# Tuning an antibody against an archaeal DUF424 protein

The starting design is an antibody Fv that sits on an archaeal DUF424 domain-containing protein, mostly through its first two heavy-chain loops and third light-chain loop. All structures and effects on binding here come from computation, not experiment.

Target: MHGLRRQVPHKNMIFSKTHKSGNELLLSACDSSLIGSKLTNGEGGVIEVSENFYGNTETTPEQLLILIRSATIVNLLGQETIKAAAENKICTPENIITIQGVPHAQIFRIF

Starting design: VH: EVQLQQSGPELVKPGASVKVSCKASGYTSTFYAEYWVKQNHGESLEWIAYINSADGFFFYNQKFQGKATVTLDKSSSTAFMHLNSLTSEDSAVYYCARFLGPKQFWGQGTLVTVSA VL: QAVVTQESALTTSPGETVTLTCRSSTGAITTNQVLNWVQEKPDHLFSGLIGVTTRRLPGVPARFSGSLTGDKAVLTITGAQTEDEAIYFCALTYRGRYVFGGGTKLTVL

This is the structural model for those sequences.
Amino acid sequence: MHGLRRQVPHKNMIFSKTHKSGNELLLSACDSSLIGSKLTNGEGGVIEVSENFYGNTETTPEQLLILIRSATIVNLLGQETIKAAAENKICTPENIITIQGVPHAQIFRIF
Amino acid sequence: EVQLQQSGPELVKPGASVKVSCKASGYTSTFYAEYWVKQNHGESLEWIAYINSADGFFFYNQKFQGKATVTLDKSSSTAFMHLNSLTSEDSAVYYCARFLGPKQFWGQGTLVTVSA
Amino acid sequence: QAVVTQESALTTSPGETVTLTCRSSTGAITTNQVLNWVQEKPDHLFSGLIGVTTRRLPGVPARFSGSLTGDKAVLTITGAQTEDEAIYFCALTYRGRYVFGGGTKLTVL
Repeated sequence: MHGLRRQVPHKNMIFSKTHKSGNELLLSACDSSLIGSKLTNGEGGVIEVSENFYGNTETTPEQLLILIRSATIVNLLGQETIKAAAENKICTPENIITIQGVPHAQIFRIF
Repeated sequence: EVQLQQSGPELVKPGASVKVSCKASGYTSTFYAEYWVKQNHGESLEWIAYINSADGFFFYNQKFQGKATVTLDKSSSTAFMHLNSLTSEDSAVYYCARFLGPKQFWGQGTLVTVSA
Repeated sequence: QAVVTQESALTTSPGETVTLTCRSSTGAITTNQVLNWVQEKPDHLFSGLIGVTTRRLPGVPARFSGSLTGDKAVLTITGAQTEDEAIYFCALTYRGRYVFGGGTKLTVL
């Protein structure tokens, strides 16, 4: 069985997905390279980086900021995703934790 | 109106385990943070653990690693905290609390008494 | 490691305005942090008062307000009542952790 040659994306894209529950609108976003990973920290914390939660929709930093403005909860995972948010003052060092070297933040937005 | 109902008081011997439940009612959002808290003999509060229902992420206070295990059953809107290898120092009131944005909901507390 | 500091005890009289403070060892408390004020009344009766630094929760009397002043969070009780005698905890999220202050016992005489 011969496999097809495939171009492996070299860019670490941002994936995002919007979730609704009650009056909450959650935007989840992560670096695309993290999808399928299982991240653990030294304190027993675990995140499974699922496509079902973080999505598979490629999102530019500019599009991410637009989506964030409409969300009531923002969940961010990964270096490029956090960089995009932090450069636009969506999150600060106090919001950021590190899980196996991967930055993570969850922000509750109030108008 | 959201209410958190915890399981009843536990009286156990040293070395035993207990499982405290925390069931939410009146709750429509599936996006919340669940915290477990120990109140030492009517005084200070210690954070035990955190679970985020949205991504399943959790943290433990290092003091409670190996002592406490917290799980979440989303289908029943019930969280559980398992405490193992109990000693008299584990005798306390244990609370669950849920945070939905600015909103805070507290369980009524579960008294755990470890007595020889 | 974050340490949250509160006054251990305060005494006030009915009708007076009293302020309770909450400081973090990690620096100024910011609007991006989740800071909550919680009231404990006798028999372990915990009730949320203020969420996200300033947001008074449903059913909480208007005399309670939360704010940031300088590098600290403040709970103000404008016109304290005898029923406000309680222990007041502040708590904040910091890098995924939930850190409680030691609590302020408010006596209303």

Numbering runs sequentially along each chain. Heavy F31 rests against target H19, K20, S21, L26 and I73, while heavy F57 lies on target I47, I97 and I99. Light R95 forms a backbone hydrogen bond with target E94, and light R97 a salt bridge with target E43. This is the first baseline.

## Heavy A54P, heavy F58S and light G96Q

What do these changes do together? They are computed to be favorable. Light G96 only grazes target I97, but glutamine packs against it and hydrogen-bonds to target Q106, H104 and the N95 backbone. Heavy P54 adds target L26 to its contact with target F53, while heavy S58 largely gives up phenylalanine's packing on target G44, G45 and V46. Glutamine's reach may help, though no change is isolated. All three enter the baseline.

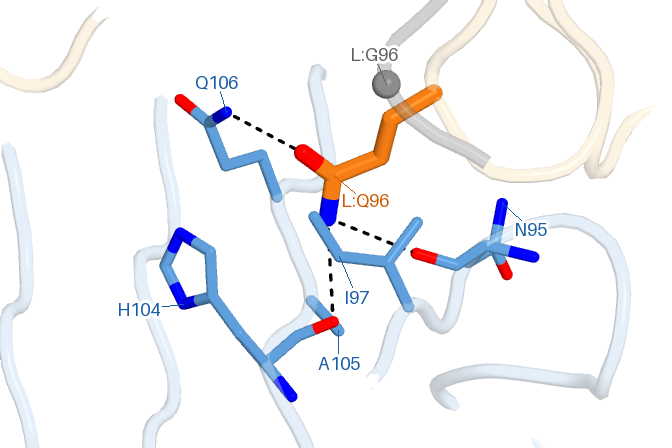
Light G96Q beside target N95, I97, H104, A105 and Q106, with the old side chain gray, the new one orange and the target's residues blue. Here and below, any dashes link polar atoms that lie close in one sampled model; the description keeps to bonds found in a majority of the models.

## Light R95Y

Can an aromatic ring replace this arginine? The swap is computed to be unfavorable. Tyrosine keeps the backbone bond to target E94 and packs on target P93 and E94, but light Q96 loses its bond to target Q106. Removing a positive charge beside a glutamate may also cost something. Arginine stays.

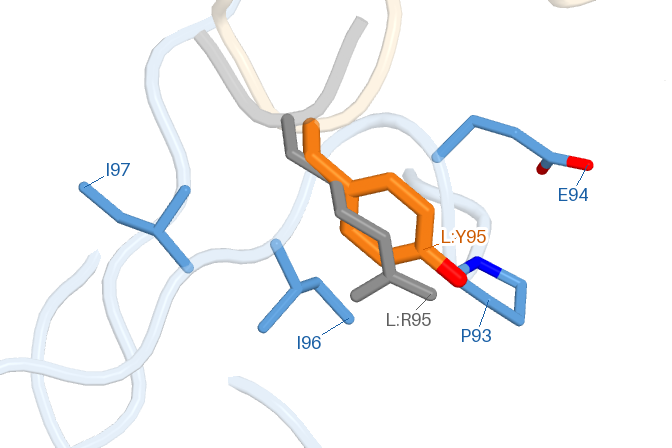
Light R95Y beside target P93, E94, I96 and I97.

## Heavy N52Q

Does one extra methylene matter? Here it is computed to be favorable. Both amides hydrogen-bond to target Q106, and some neighboring contacts disappear, including heavy D55's bond to target N75, so the contacts do not explain the gain. Q52 joins the baseline.

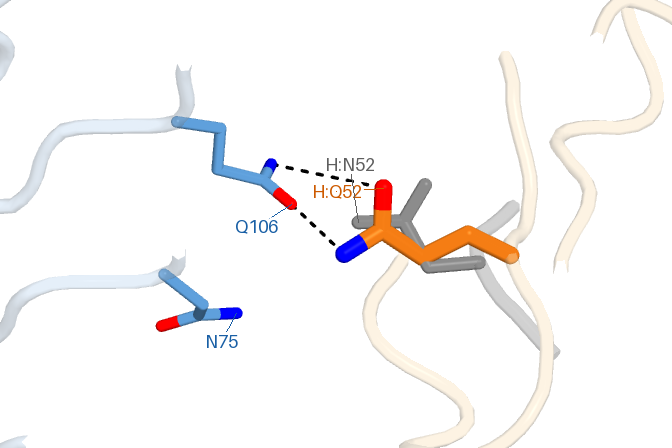
Heavy N52Q with target N75 and Q106.

## Heavy L100V and light R95K

How do two conservative changes fare? The pair is computed to be strongly unfavorable. Heavy L100 packs on target I73 and F108, which the shorter valine seems unable to reach. Lysine keeps the charge of light R95 but loses its backbone bond and packing with target E94. Either loss could matter, and neither change is kept.

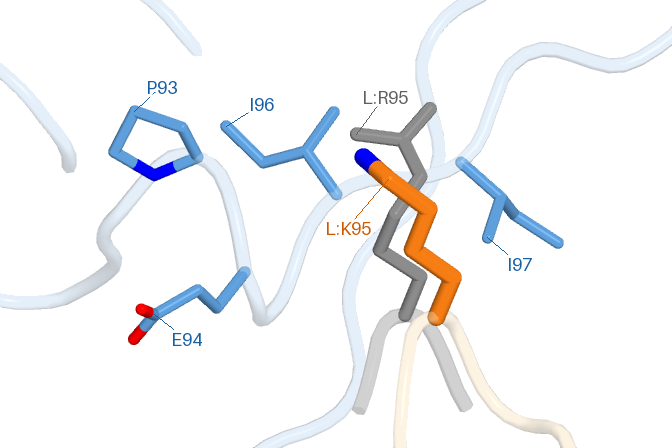
Light R95K near target P93, E94, I96 and I97.

## Heavy F31R and light R55Y

What if one site trades a ring for a charge and another does the reverse? The result is computed to be very unfavorable, and the antibody can no longer be placed reliably. Light R55 only brushes target I110 and F111, whereas heavy F31 covers a broad patch including target L26 and I73. That makes the lost ring the likelier cause, though unproven. The baseline stands.

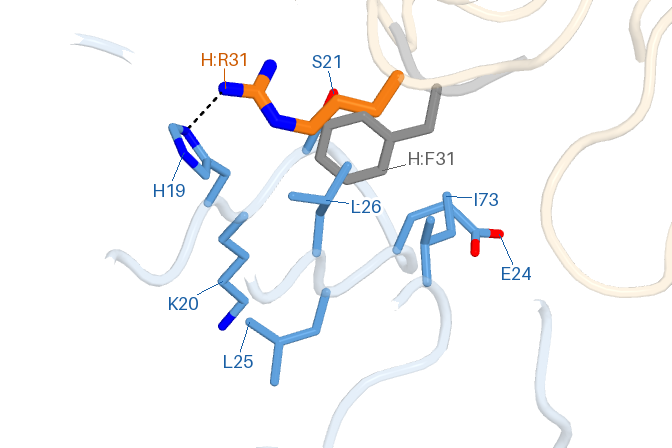
Heavy F31R with target H19, K20, S21, E24, L25, L26 and I73.

## Light R95N

Will a small amide serve here? Asparagine is computed to be strongly unfavorable. The backbone bond to target E94 survives, but the packing against it goes. As with tyrosine, that bond alone appears insufficient, suggesting that arginine's side chain matters. R95 remains.

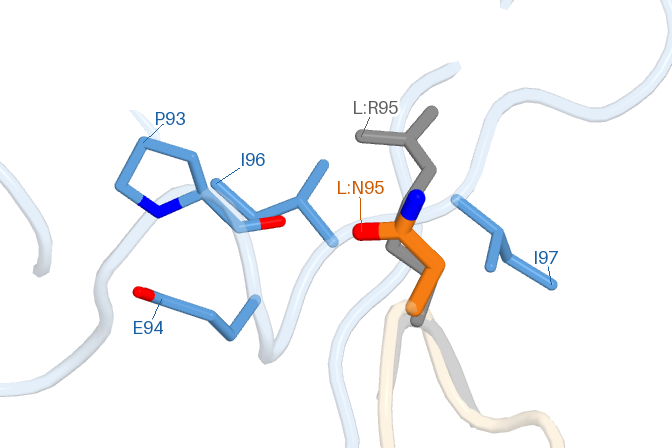
Light R95N alongside target P93, E94, I96 and I97.

## Heavy A33N and heavy D55N

What comes of two new asparagines? Together they are computed to be favorable. Heavy position 33 makes no lasting target contact either way, and heavy N55 packs on target F53 as aspartate did. Nearby, heavy S58 gains hydrogen bonds to the target V46 backbone, and heavy F59 gains packing on target I47. A neutral amide may suit the aromatic neighbor better, but credit cannot be divided. Both changes carry forward.

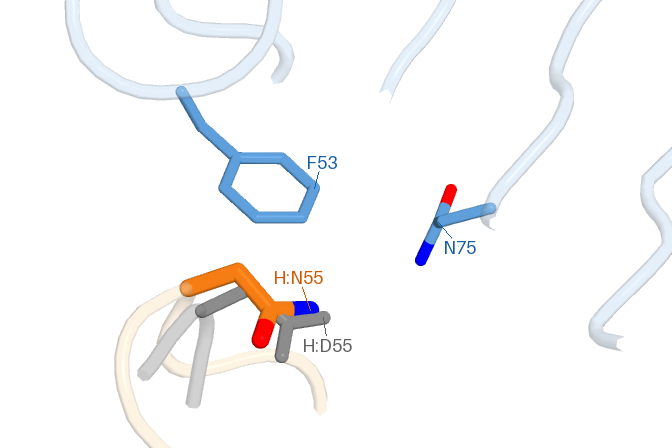
Heavy D55N with target F53 and N75.

## Heavy P102G and light Q96K

How does the interface take a glycine and a lysine? This mutant is computed to be unfavorable. Glycine loses heavy P102's packing on target F108. Light K96 still touches target I97 but lacks glutamine's bonds to target Q106 and the H104 backbone, perhaps because an amine cannot both donate and accept as an amide does. Both changes are dropped.

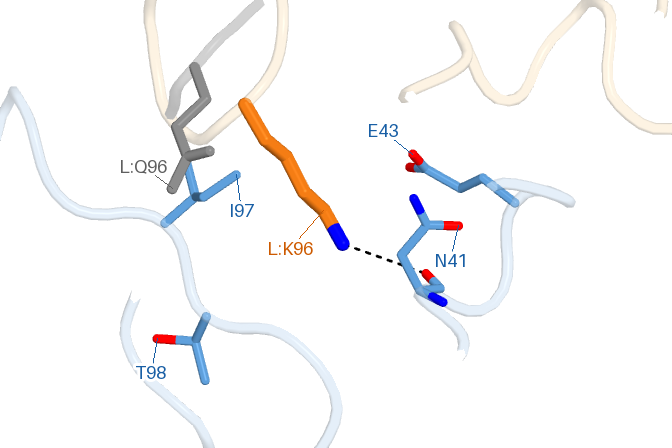
Light Q96K, with the old binder overlaid on the new pose, near target N41, E43, I97 and T98.

## Heavy S58P, light T31I and light N32R

Does this trio shift the balance? It is computed to be roughly neutral. Heavy P58, lacking a backbone NH and a hydroxyl, loses serine's bonds to target V46, but bonds to target N41 through its backbone and packs on target G45. Light R32 loses asparagine's backbone bond to target N95, and light position 31 stays marginal. Gains may offset losses, and the baseline is unchanged.

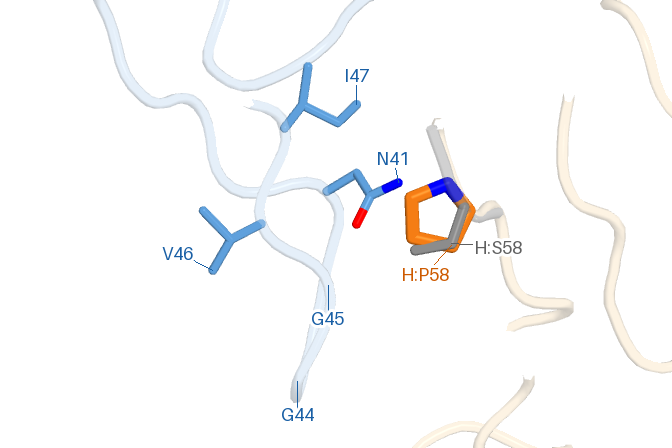
Heavy S58P beside target N41, G44, G45, V46 and I47.

## Heavy F59Y and light Q96N

What about adding a hydroxyl and shortening an amide? The combination is computed to be unfavorable. Heavy Y59 keeps target I97 but exchanges target I47 and H104 for N41. Light N96 only skims target I97, apparently too short for glutamine's hydrogen bonds. Neither change is adopted.

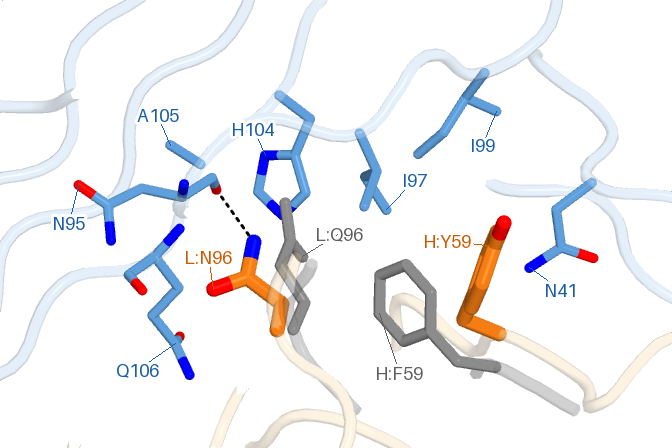
Light Q96N and heavy F59Y among target N41, N95, I97, I99, H104, A105 and Q106.

## Heavy T30R, heavy F59M and light V52E

How do two charges and a methionine fit? They are computed to be unfavorable. Heavy R30 adds a bond to the target K20 backbone, but heavy M59 loses the ring's packing on target I47, I97 and H104. Light E52 contacts target R109 instead of valine's partners, target F108 and I110. Lost hydrophobic packing plausibly outweighs the additions, and the baseline holds.

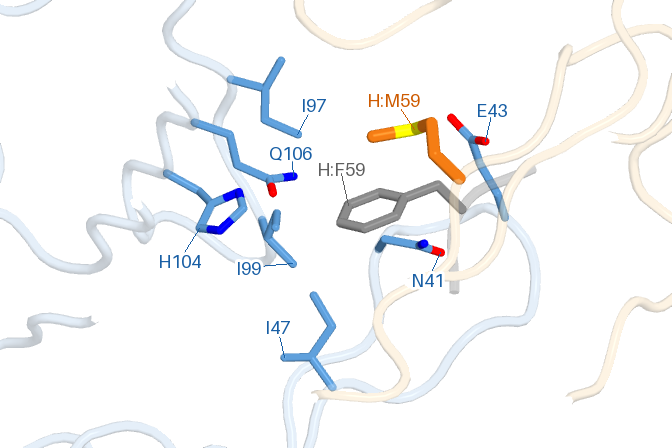
Heavy F59M near target N41, E43, I47, I97, I99, H104 and Q106.

## Heavy F57R and light R97E

What follows from replacing a ring and reversing a charge? The outcome is computed to be very unfavorable, with no dependable binding pose. In the baseline, heavy F57 packs on target I47 and Y54, and light R97 pairs with target E43. Arginine probably suits the first site poorly, and glutamate may repel the second. Both are discarded.

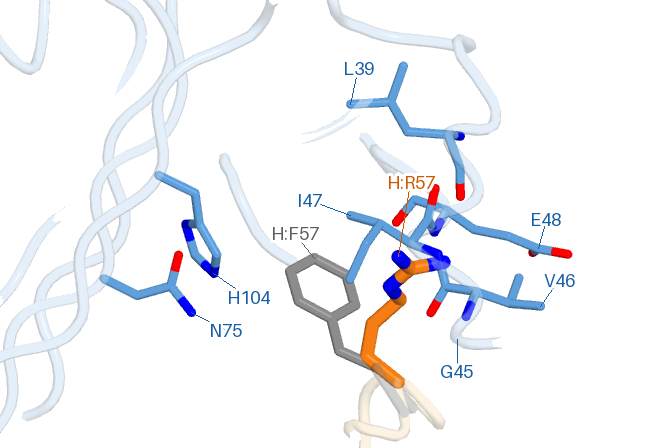
Heavy F57R, with the mutant overlaid on the earlier pose, near target L39, G45, V46, I47, E48, N75 and H104.

## Heavy S58I

Can a branched hydrophobe replace this serine? The change is computed to make little difference. The bonds to target V46 give way to a backbone bond with target N41, as in the proline mutant, so the V46 bonds seem replaceable. Serine stays.

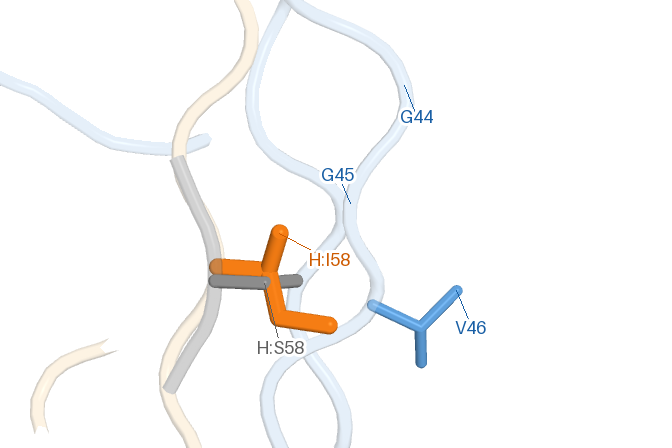
Heavy S58I beside target G44, G45 and V46.

## Heavy F31W and heavy S58D

How do a larger ring and an acid perform? This pair is computed to be strongly unfavorable. Heavy W31 retains most of phenylalanine's contacts, but heavy S29 and T30 lose their bonds to target E24 and S21. Heavy D58 switches from target V46 to N41, as isoleucine did without penalty. Tryptophan's bulk or aspartate's charge could be responsible, and neither is retained.

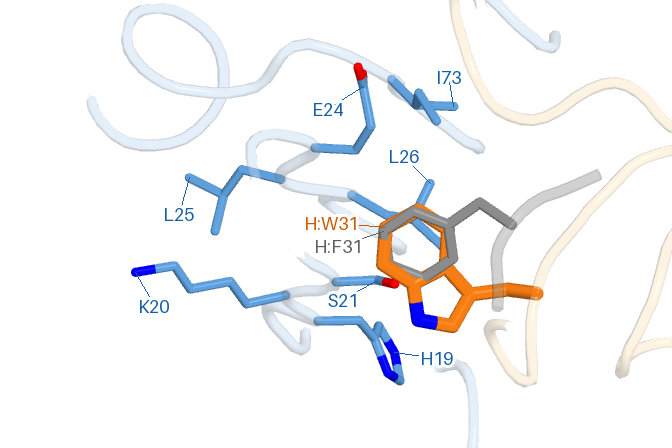
Heavy F31W against target H19, K20, S21, E24, L25, L26 and I73.

## Heavy T28R, heavy F57Q and heavy F59T

Can polar side chains take over these positions? The mutant is computed to be unfavorable. Heavy Q57 keeps target I47 and bonds to target N75 and H104, but loses target Y54. Heavy T59 gives up the ring's packing, and heavy R28, replacing a peripheral threonine, finds no steady partner. The new bonds apparently cannot compensate for the missing rings. The baseline is kept.

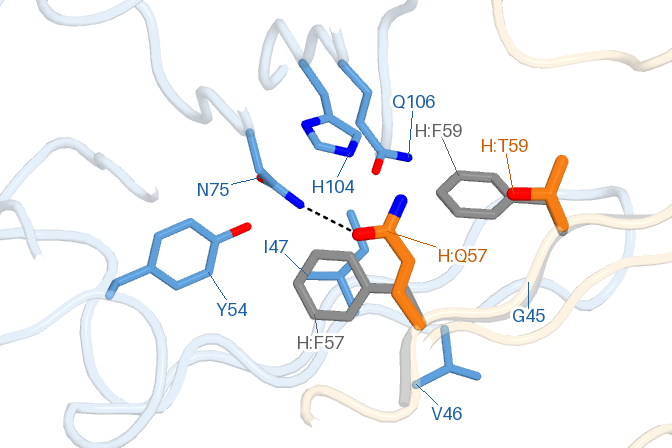
Heavy F57Q and heavy F59T with target G45, V46, I47, Y54, N75, H104 and Q106.

## What this target wants

The best design carries heavy A33N, N52Q, A54P, D55N and F58S with light G96Q. It has a confidently modelled interface and is computed to be far more favorable than the start.

Final design: VH: EVQLQQSGPELVKPGASVKVSCKASGYTSTFYNEYWVKQNHGESLEWIAYIQSPNGFSFYNQKFQGKATVTLDKSSSTAFMHLNSLTSEDSAVYYCARFLGPKQFWGQGTLVTVSA VL: QAVVTQESALTTSPGETVTLTCRSSTGAITTNQVLNWVQEKPDHLFSGLIGVTTRRLPGVPARFSGSLTGDKAVLTITGAQTEDEAIYFCALTYRQRYVFGGGTKLTVL

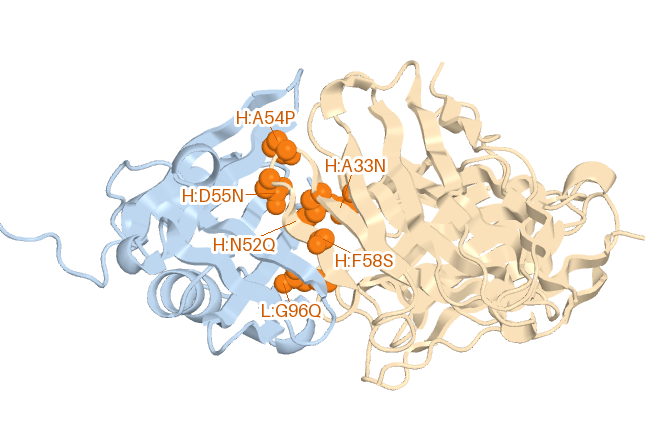
The final complex, with the target pale blue, the binder pale orange and side chains that differ from the start as orange spheres.

The predictions favor phenylalanine at heavy 31, over target L26 and I73, and at heavy 57 and 59, around target I47. Heavy L100, heavy P102 and light V52 extend the hydrophobic cover across target I73, F108 and I110. Most of this evidence comes from combined changes.

They also favor long amides at heavy 52 and light 96, facing target Q106, and arginines at light 95 and 97, beside target E94 and E43. Single changes support heavy Q52 and light R95 most directly, while heavy 58 accepts serine or isoleucine about equally.

By these predictions, a binder should avoid replacing the phenylalanines, shortening side chains that reach the target, or swapping out the arginines that face its glutamates.